Interviewer: The target is an N-acetyltransferase from Pseudomonadota: MEIRREDSDQKGRYVYRPDPDGPEAELTFSKLGKSQIIIDHTGVPDDFRGQGVGVALVARAVEDARHDGIRITPLCPFAAAQFRRHPDWHDVLAK

The starting design is a 65-residue minibinder: QPTKQEVLREAKRFYEEAKRRGASEELLENVESLIKIIEGLPENPSEREIANQVAILEILYRRFN

Structure prediction before any mutation:
Amino acid sequence: MEIRREDSDQKGRYVYRPDPDGPEAELTFSKLGKSQIIIDHTGVPDDFRGQGVGVALVARAVEDARHDGIRITPLCPFAAAQFRRHPDWHDVLAK
Amino acid sequence: QPTKQEVLREAKRFYEEAKRRGASEELLENVESLIKIIEGLPENPSEREIANQVAILEILYRRFN
Repeated sequence: MEIRREDSDQKGRYVYRPDPDGPEAELTFSKLGKSQIIIDHTGVPDDFRGQGVGVALVARAVEDARHDGIRITPLCPFAAAQFRRHPDWHDVLAK
Repeated sequence: QPTKQEVLREAKRFYEEAKRRGASEELLENVESLIKIIEGLPENPSEREIANQVAILEILYRRFN
């Protein structure tokens, strides 16, 4: 599953769009300082239902956070639920 | 629902209070980032955009206090 990351100075997002003319799933985040992101929205179209796209978006954010030494606050309800289901991700969870 | 300017004013007030009270550099950087995010919002932001910034500000208040 190919997930792309897009960044600006204060924000970013992870995007799954396998067909450039088709639907897109995204996870958006805000950057706080140099060491934290807030996951503030997760949107997965019904077209991707049952494919694990939402979990994959959060998992990619976790992977990048580990690599970069970043902490995550999952403000978005979907992301918060994924963190509850994945205790192995709690090393990057902000307090 | 608070406006963009009301949330921005509150975030700036919190920054100055936190700085006066000796908040950590990390907290001050976080609040400064939030101020920049709020400043970048359109003048009529969506309800979700405002609610997200209010929620982040509340998280930072709790971390400071």

Where do they meet?

Designer: Binder helices 2 and 3 lie against the target's strands and neighbouring loops. There the target offers hydrophobic Leu32, Ile38 and Leu75 among polar residues such as Gln10, Gln36, His41 and Thr73. All structures and outcomes here are computed predictions, not measurements.

Interviewer: What happens in the first trial, S33E+L34M?

Designer: Binder Ser33 rests against target Leu32 and hydrogen-bonds to the backbone of target Gly33, while binder Leu34 grazes that leucine. The predicted effect is strongly negative, with no reliable placement of the binder. Glutamate may crowd the target backbone, though either substitution could be responsible.

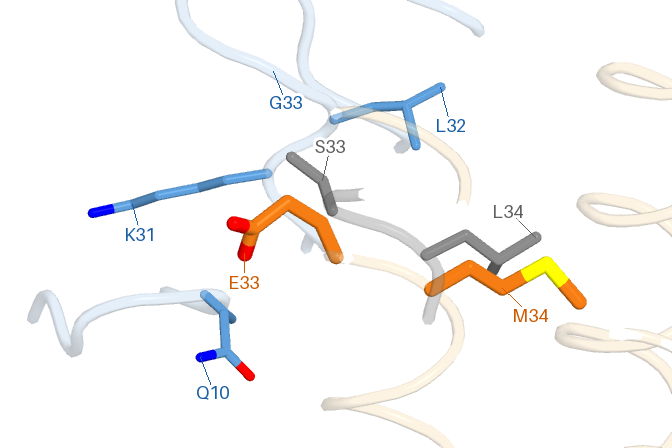
S33E+L34M near target Leu32 and Gly33, with old side chains gray, new ones orange and target residues blue. These views use one predicted model apiece and draw its polar contacts as dashes; the text goes by what most predictions agree on, which may be fewer bonds.

Interviewer: And S33M alone?

Designer: It replaces the same serine, and the predicted effect is negative. The binder sits differently, with its Met33 against target Leu75 and Ala80. Methionine cannot reproduce the hydroxyl's hydrogen bond and probably needs more room.

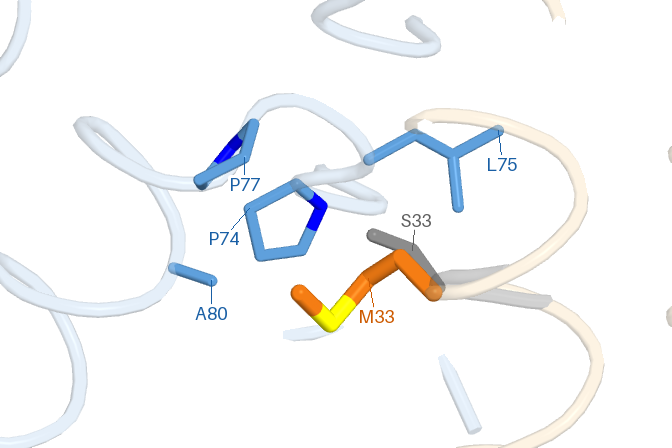
S33M near target Leu75 and Ala80, with the old binder laid onto the new pose.

Interviewer: What about N30Y+N52L?

Designer: Binder Asn30 touches target Leu32, and binder Asn52 touches target Leu75. The predicted effect is positive, so this becomes the parent sequence, the basis for further trials. Binder Tyr30 lies against target Leu32 and Gln36 and hydrogen-bonds to Ser35, while binder Leu52 meets target Asp40. Binder Glu26 also gains a hydrogen bond to target Ser35, and binder Leu60 reaches target Leu32. Tyrosine's ring and hydroxyl plausibly suit this mixed surface, but the credit cannot be divided.

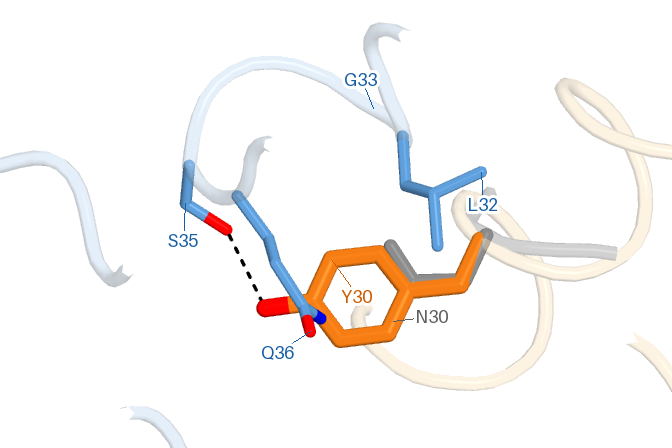
N30Y beside target Leu32, Ser35 and Gln36.

Interviewer: What does R48T do?

Designer: Binder Arg48 leans on target His41 and hydrogen-bonds to it. Replacing it has a strongly negative predicted effect. Threonine makes no lasting contact, presumably being too short, and binder Leu60 leaves target Leu32.

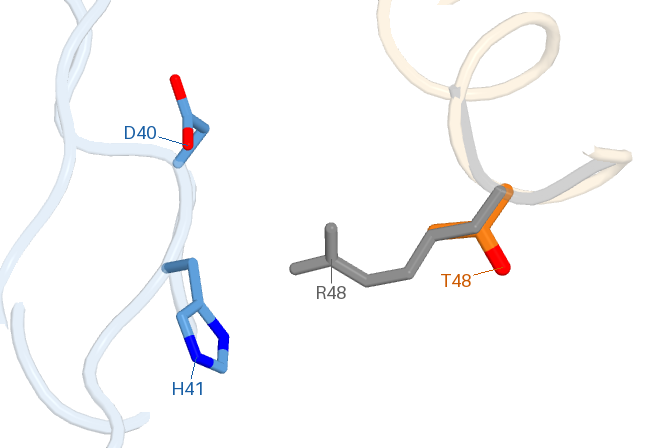
R48T with target Asp40 and His41.

Interviewer: How about S33I+A55F?

Designer: Binder Ser33 sits at target Leu32 and Gly33, and binder Ala55 against target Leu75. The prediction is strongly negative, and no dependable arrangement emerges. Both substitutions add bulk where space may be scarce.

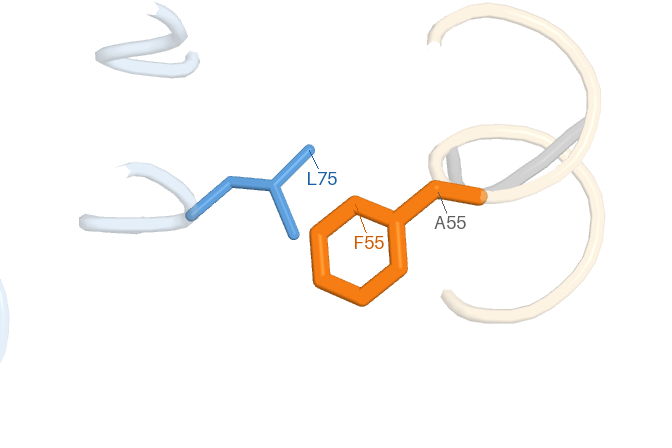
A55F near target Leu75, with the variant laid onto the earlier pose.

Interviewer: And E26D+S33D?

Designer: Binder Glu26 and Ser33 hydrogen-bond to target Ser35 and Gly33, respectively. The predicted effect is strongly negative, leaving the binder's position uncertain. Shortening the glutamate might break one bond, while aspartate cannot normally replace serine as a donor in the other.

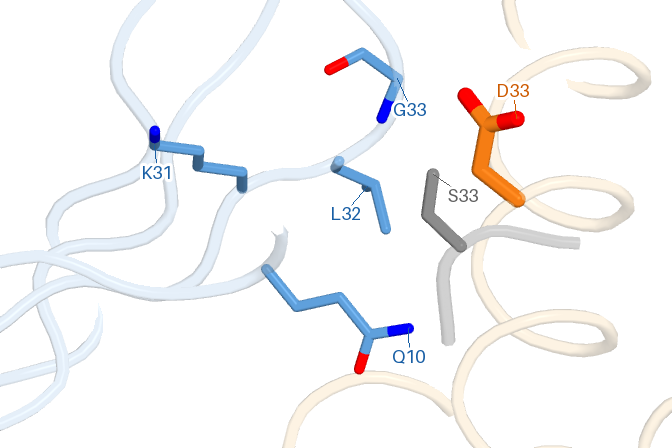
S33D near target Lys31, Leu32 and Gly33.

Interviewer: What comes of I37M+R63Q?

Designer: Binder Ile37 touches target Gln10, and binder Arg63 hydrogen-bonds to target Gln36 and Thr73. The pair has a positive predicted effect and enters the parent sequence. Binder Met37 reaches target Ser30 as well as Gln10, and binder Gln63 keeps the bond to target Gln36. Binder Ile59 settles onto target Ile38 and Thr73, although binder Arg48 and Leu60 lose their packing. Flexible methionine and shorter glutamine may let the helices seat better.

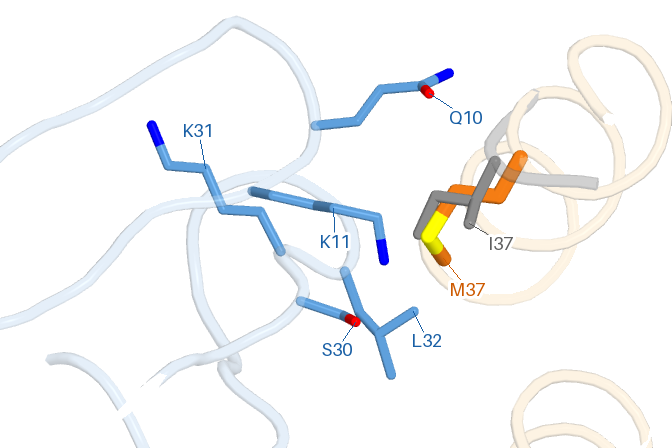
I37M beside target Gln10 and Ser30.

Interviewer: What about S33T+L34Y?

Designer: Binder Ser33 contacts target Leu32 and Gly33, while binder Leu34 only brushes the leucine. The predicted effect is strongly negative, with no trustworthy placement. Threonine keeps a hydroxyl, but its extra methyl group, the bulky tyrosine or both may spoil the fit.

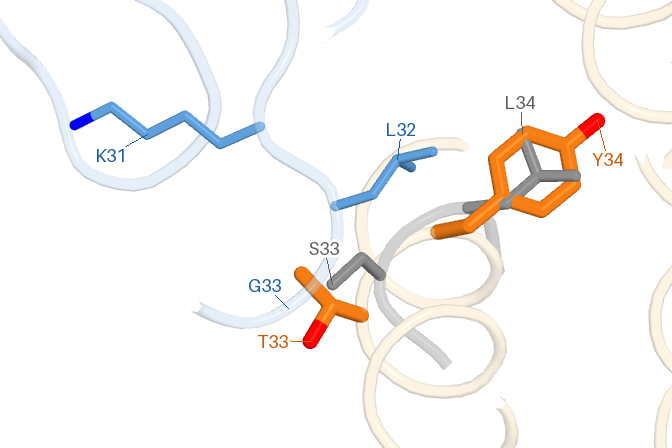
S33T+L34Y near target Leu32 and Gly33, with the variant laid onto the earlier pose.

Interviewer: And L27F?

Designer: Binder Leu27, in helix 2, has no consistent contact with the target. The predicted effect is positive, and the substitution joins the parent sequence. Phenylalanine has none either, so contacts do not explain the gain.

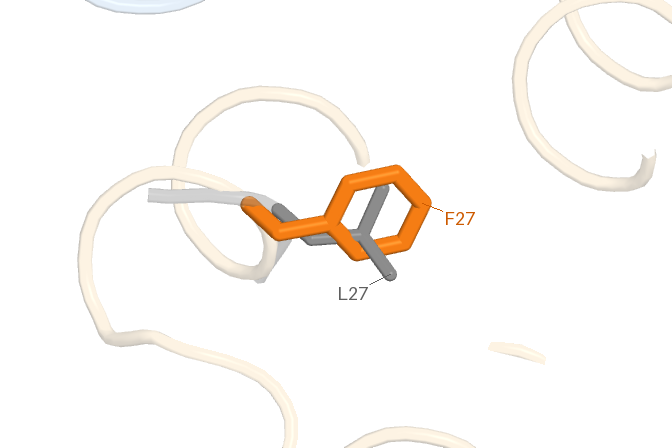
L27F, with no target residue close enough to draw.

Interviewer: How does E29D+K36H fare?

Designer: Binder Glu29 skims target Gly33 and Lys34, and binder Lys36 has a backbone hydrogen bond with target Gln10. The predicted effect is neutral, so the parent sequence stays. Aspartate still skims target Gly33, and histidine keeps the bond, which probably needs no particular side chain.

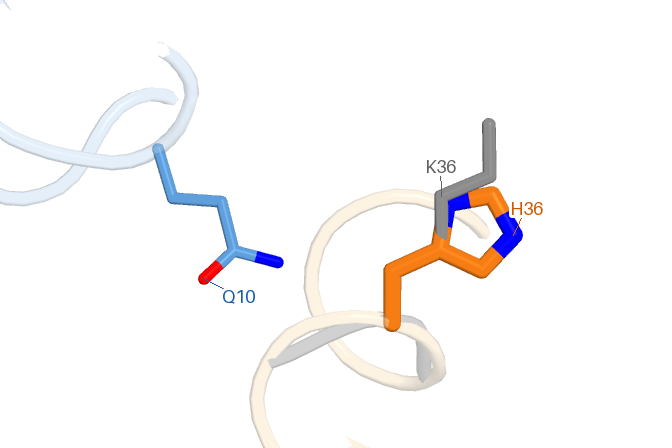
K36H beside target Gln10.

Interviewer: What does Y30Q change?

Designer: Binder Tyr30 covers target Leu32 and Gln36 and bonds to Ser35. The prediction is essentially unchanged, and tyrosine stays. Glutamine touches target Leu32 and hydrogen-bonds to Ser35 and Gln36. Binder Glu26 and Leu60 gain packing against target Ser35 and Leu32, and binder Arg62 bonds to the backbone of target Lys95. These additions may offset losing the ring.

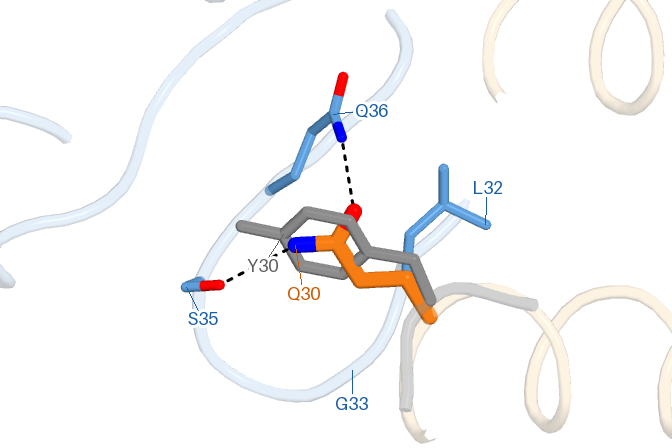
Y30Q beside target Leu32, Ser35 and Gln36.

Interviewer: And E29S+K36R?

Designer: This revisits binder Glu29, beside target Gly33 and Lys34, and binder Lys36, bonded to target Gln10. The predicted effect is neutral, and neither is kept. Serine grazes target Gly33 and arginine preserves the backbone bond, suggesting that both positions are tolerant.

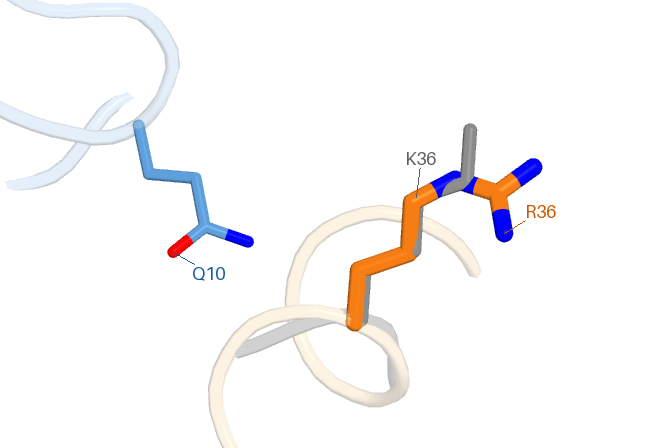
K36R beside target Gln10.

Interviewer: What about Y30N+M37I, which restores two starting residues?

Designer: Binder Tyr30 engages target Leu32, Ser35 and Gln36, and binder Met37 spans target Gln10 and Ser30. Here the predicted effect is negative. Asparagine retains only target Leu32, and isoleucine only target Gln10. Binder Lys36 loses its backbone bond and binder Ile59 leaves target Ile38, though binder Leu60 regains target Leu32. Shorter reach at either position could explain the decline.

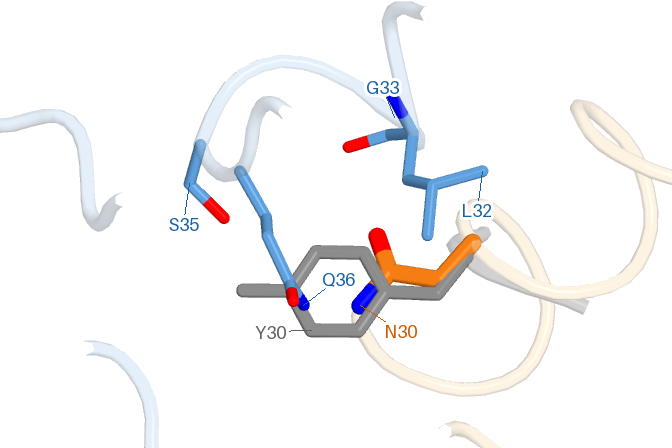
Y30N with target Leu32, Ser35 and Gln36.

Interviewer: And Y30Q+Q63R?

Designer: Binder Tyr30 has those same partners, and binder Gln63 now hydrogen-bonds to target Gln36 and Thr73. The predicted effect is negative. Binder Gln30 keeps only target Leu32, which binder Leu60 also touches. Arginine holds both bonds and adds target Lys95, but binder Ile59 loses target Ile38 and Thr73. Since Y30Q alone is neutral, arginine is the likelier cause, perhaps by propping helix 3 away.

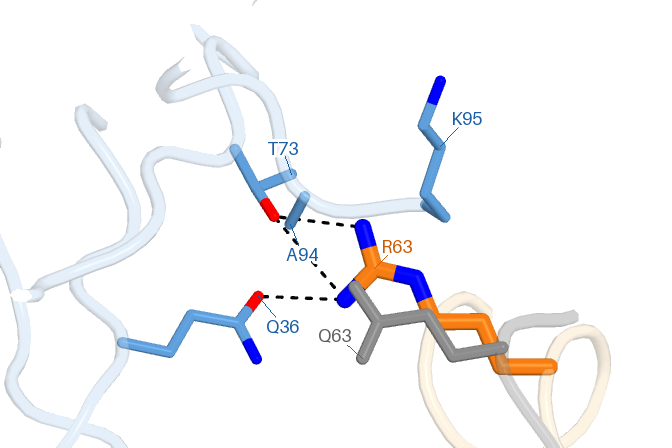
Q63R among target Gln36, Thr73 and Lys95.

Interviewer: What happens with Q1M+Y30Q?

Designer: Binder Gln1, in a loop, has no stable target partner, while binder Tyr30 meets target Leu32, Ser35 and Gln36. The prediction is neutral, and the parent sequence stands. Methionine finds no partner either, and binder Gln30 engages all three of tyrosine's, apparently an adequate replacement.

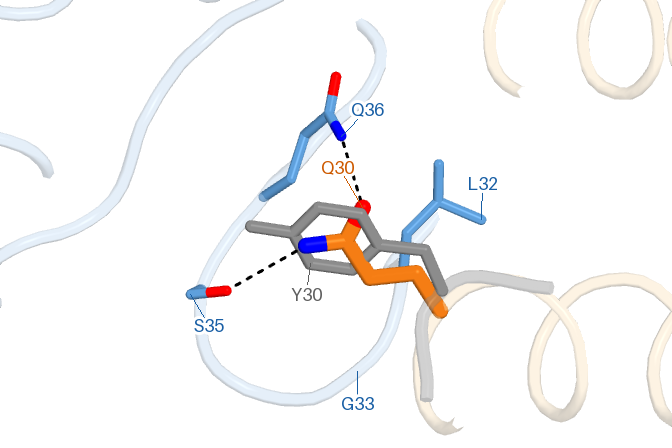
Y30Q with target Leu32, Gly33, Ser35 and Gln36.

Interviewer: How about S33N+M37S?

Designer: Binder Ser33 contacts target Leu32 and Gly33, and binder Met37 contacts target Gln10 and Ser30. The predicted effect is strongly negative, with no convincing arrangement. Asparagine may be too large for one site, or serine too short for the other.

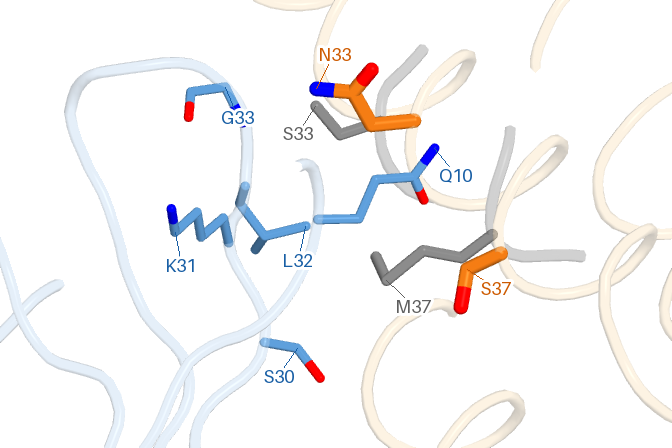
S33N+M37S near target Gln10, Ser30, Leu32 and Gly33.

Interviewer: And S33H+L60W?

Designer: Binder Ser33 bonds to target Gly33 and rests on target Leu32, which binder Leu60 lightly touches. A strongly negative predicted effect follows, and the binder's placement is unresolved. Either new ring might crowd that target leucine.

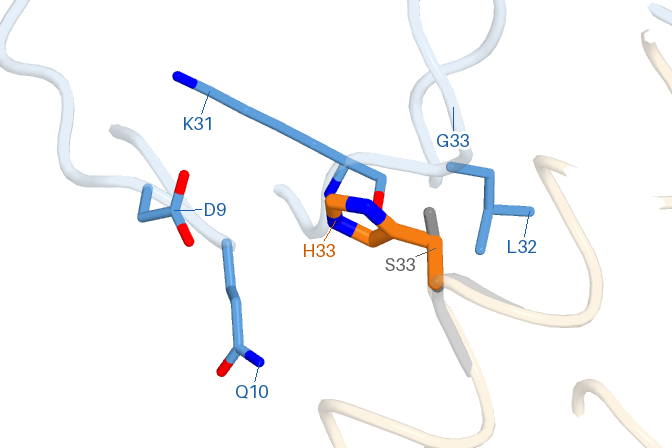
S33H near target Gln10, Leu32 and Gly33, with the variant laid onto the earlier pose.

Interviewer: What does E26Y+I59H do?

Designer: Binder Glu26 hydrogen-bonds to target Ser35, and binder Ile59 nestles against target Ile38, Thr73 and Leu75. The predicted effect is strongly negative. Tyrosine merely brushes target Ser35. Histidine bonds to target Gln36 and Thr73 but packs only against the threonine, and binder Ala55 loses target Leu75. The new polar contacts seemingly cannot repay the lost hydrophobic packing and glutamate bond.

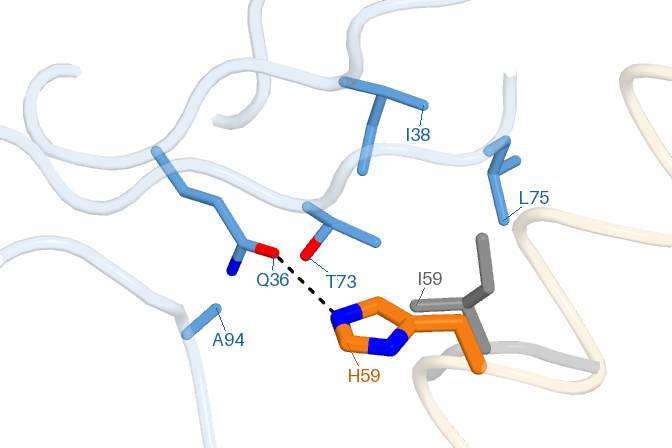
I59H among target Gln36, Ile38, Thr73 and Leu75.

Interviewer: And S33Y?

Designer: This replaces only binder Ser33, at target Leu32 and Gly33. The predicted effect is strongly negative. Tyrosine presses against both, and binder Glu29 gains packing against target Gly33, but the backbone hydrogen bond disappears. Added contact apparently cannot replace a small, well-placed hydroxyl.

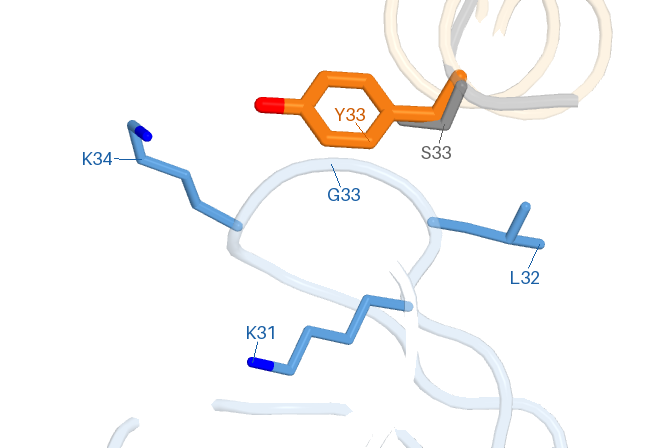
S33Y beside target Leu32, Gly33 and Lys34.

Interviewer: Which design comes out best overall?

Designer: The one carrying L27F+N30Y+I37M+N52L+R63Q. Its predicted effect relative to the start is strongly positive, and its interface is modelled with confidence: QPTKQEVLREAKRFYEEAKRRGASEEFLEYVESLIKMIEGLPENPSEREIALQVAILEILYRQFN

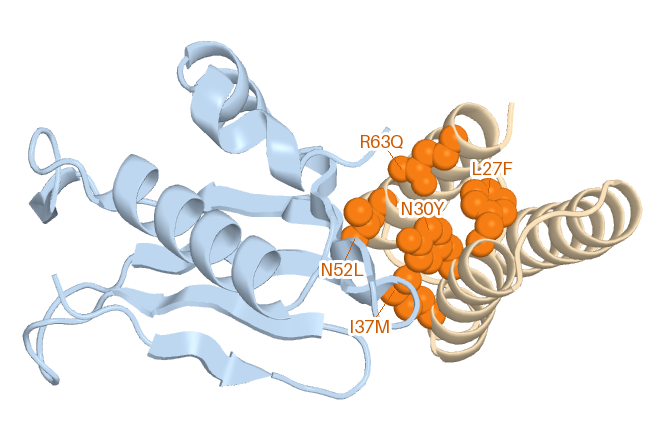
The final complex, with the target pale blue, the binder pale orange and side chains that differ from the start as orange spheres.

Interviewer: So what does this target want from a binder?

Designer: On binder helix 2, the predictions favor serine at 33, against target Leu32 and the Gly33 backbone. Every replacement tried is larger and fares worse, although only methionine and tyrosine appear alone. Binder position 30 suits tyrosine or glutamine, which reach target Ser35 and Gln36. The favored design also has glutamate at 26 bonding to target Ser35, and methionine at 37 spanning target Gln10 and Ser30. Binder positions 29 and 36 tolerate the changes tried, and phenylalanine at 27 helps for reasons unseen.

On helix 3, they favor hydrophobic binder Ala55, Ile56 and Ile59 over target Leu32, Ile38 and Leu75, with glutamine rather than arginine at 63 bonding to target Gln36 and Thr73. Binder Leu52 lies on target Asp40, though its contribution is never isolated. Binder Arg48 is preferred to threonine where tested, despite being absent from the final contacts. Above all, the predictions argue against enlarging binder Ser33, and they caution against trading hydrophobic packing for extra hydrogen bonds.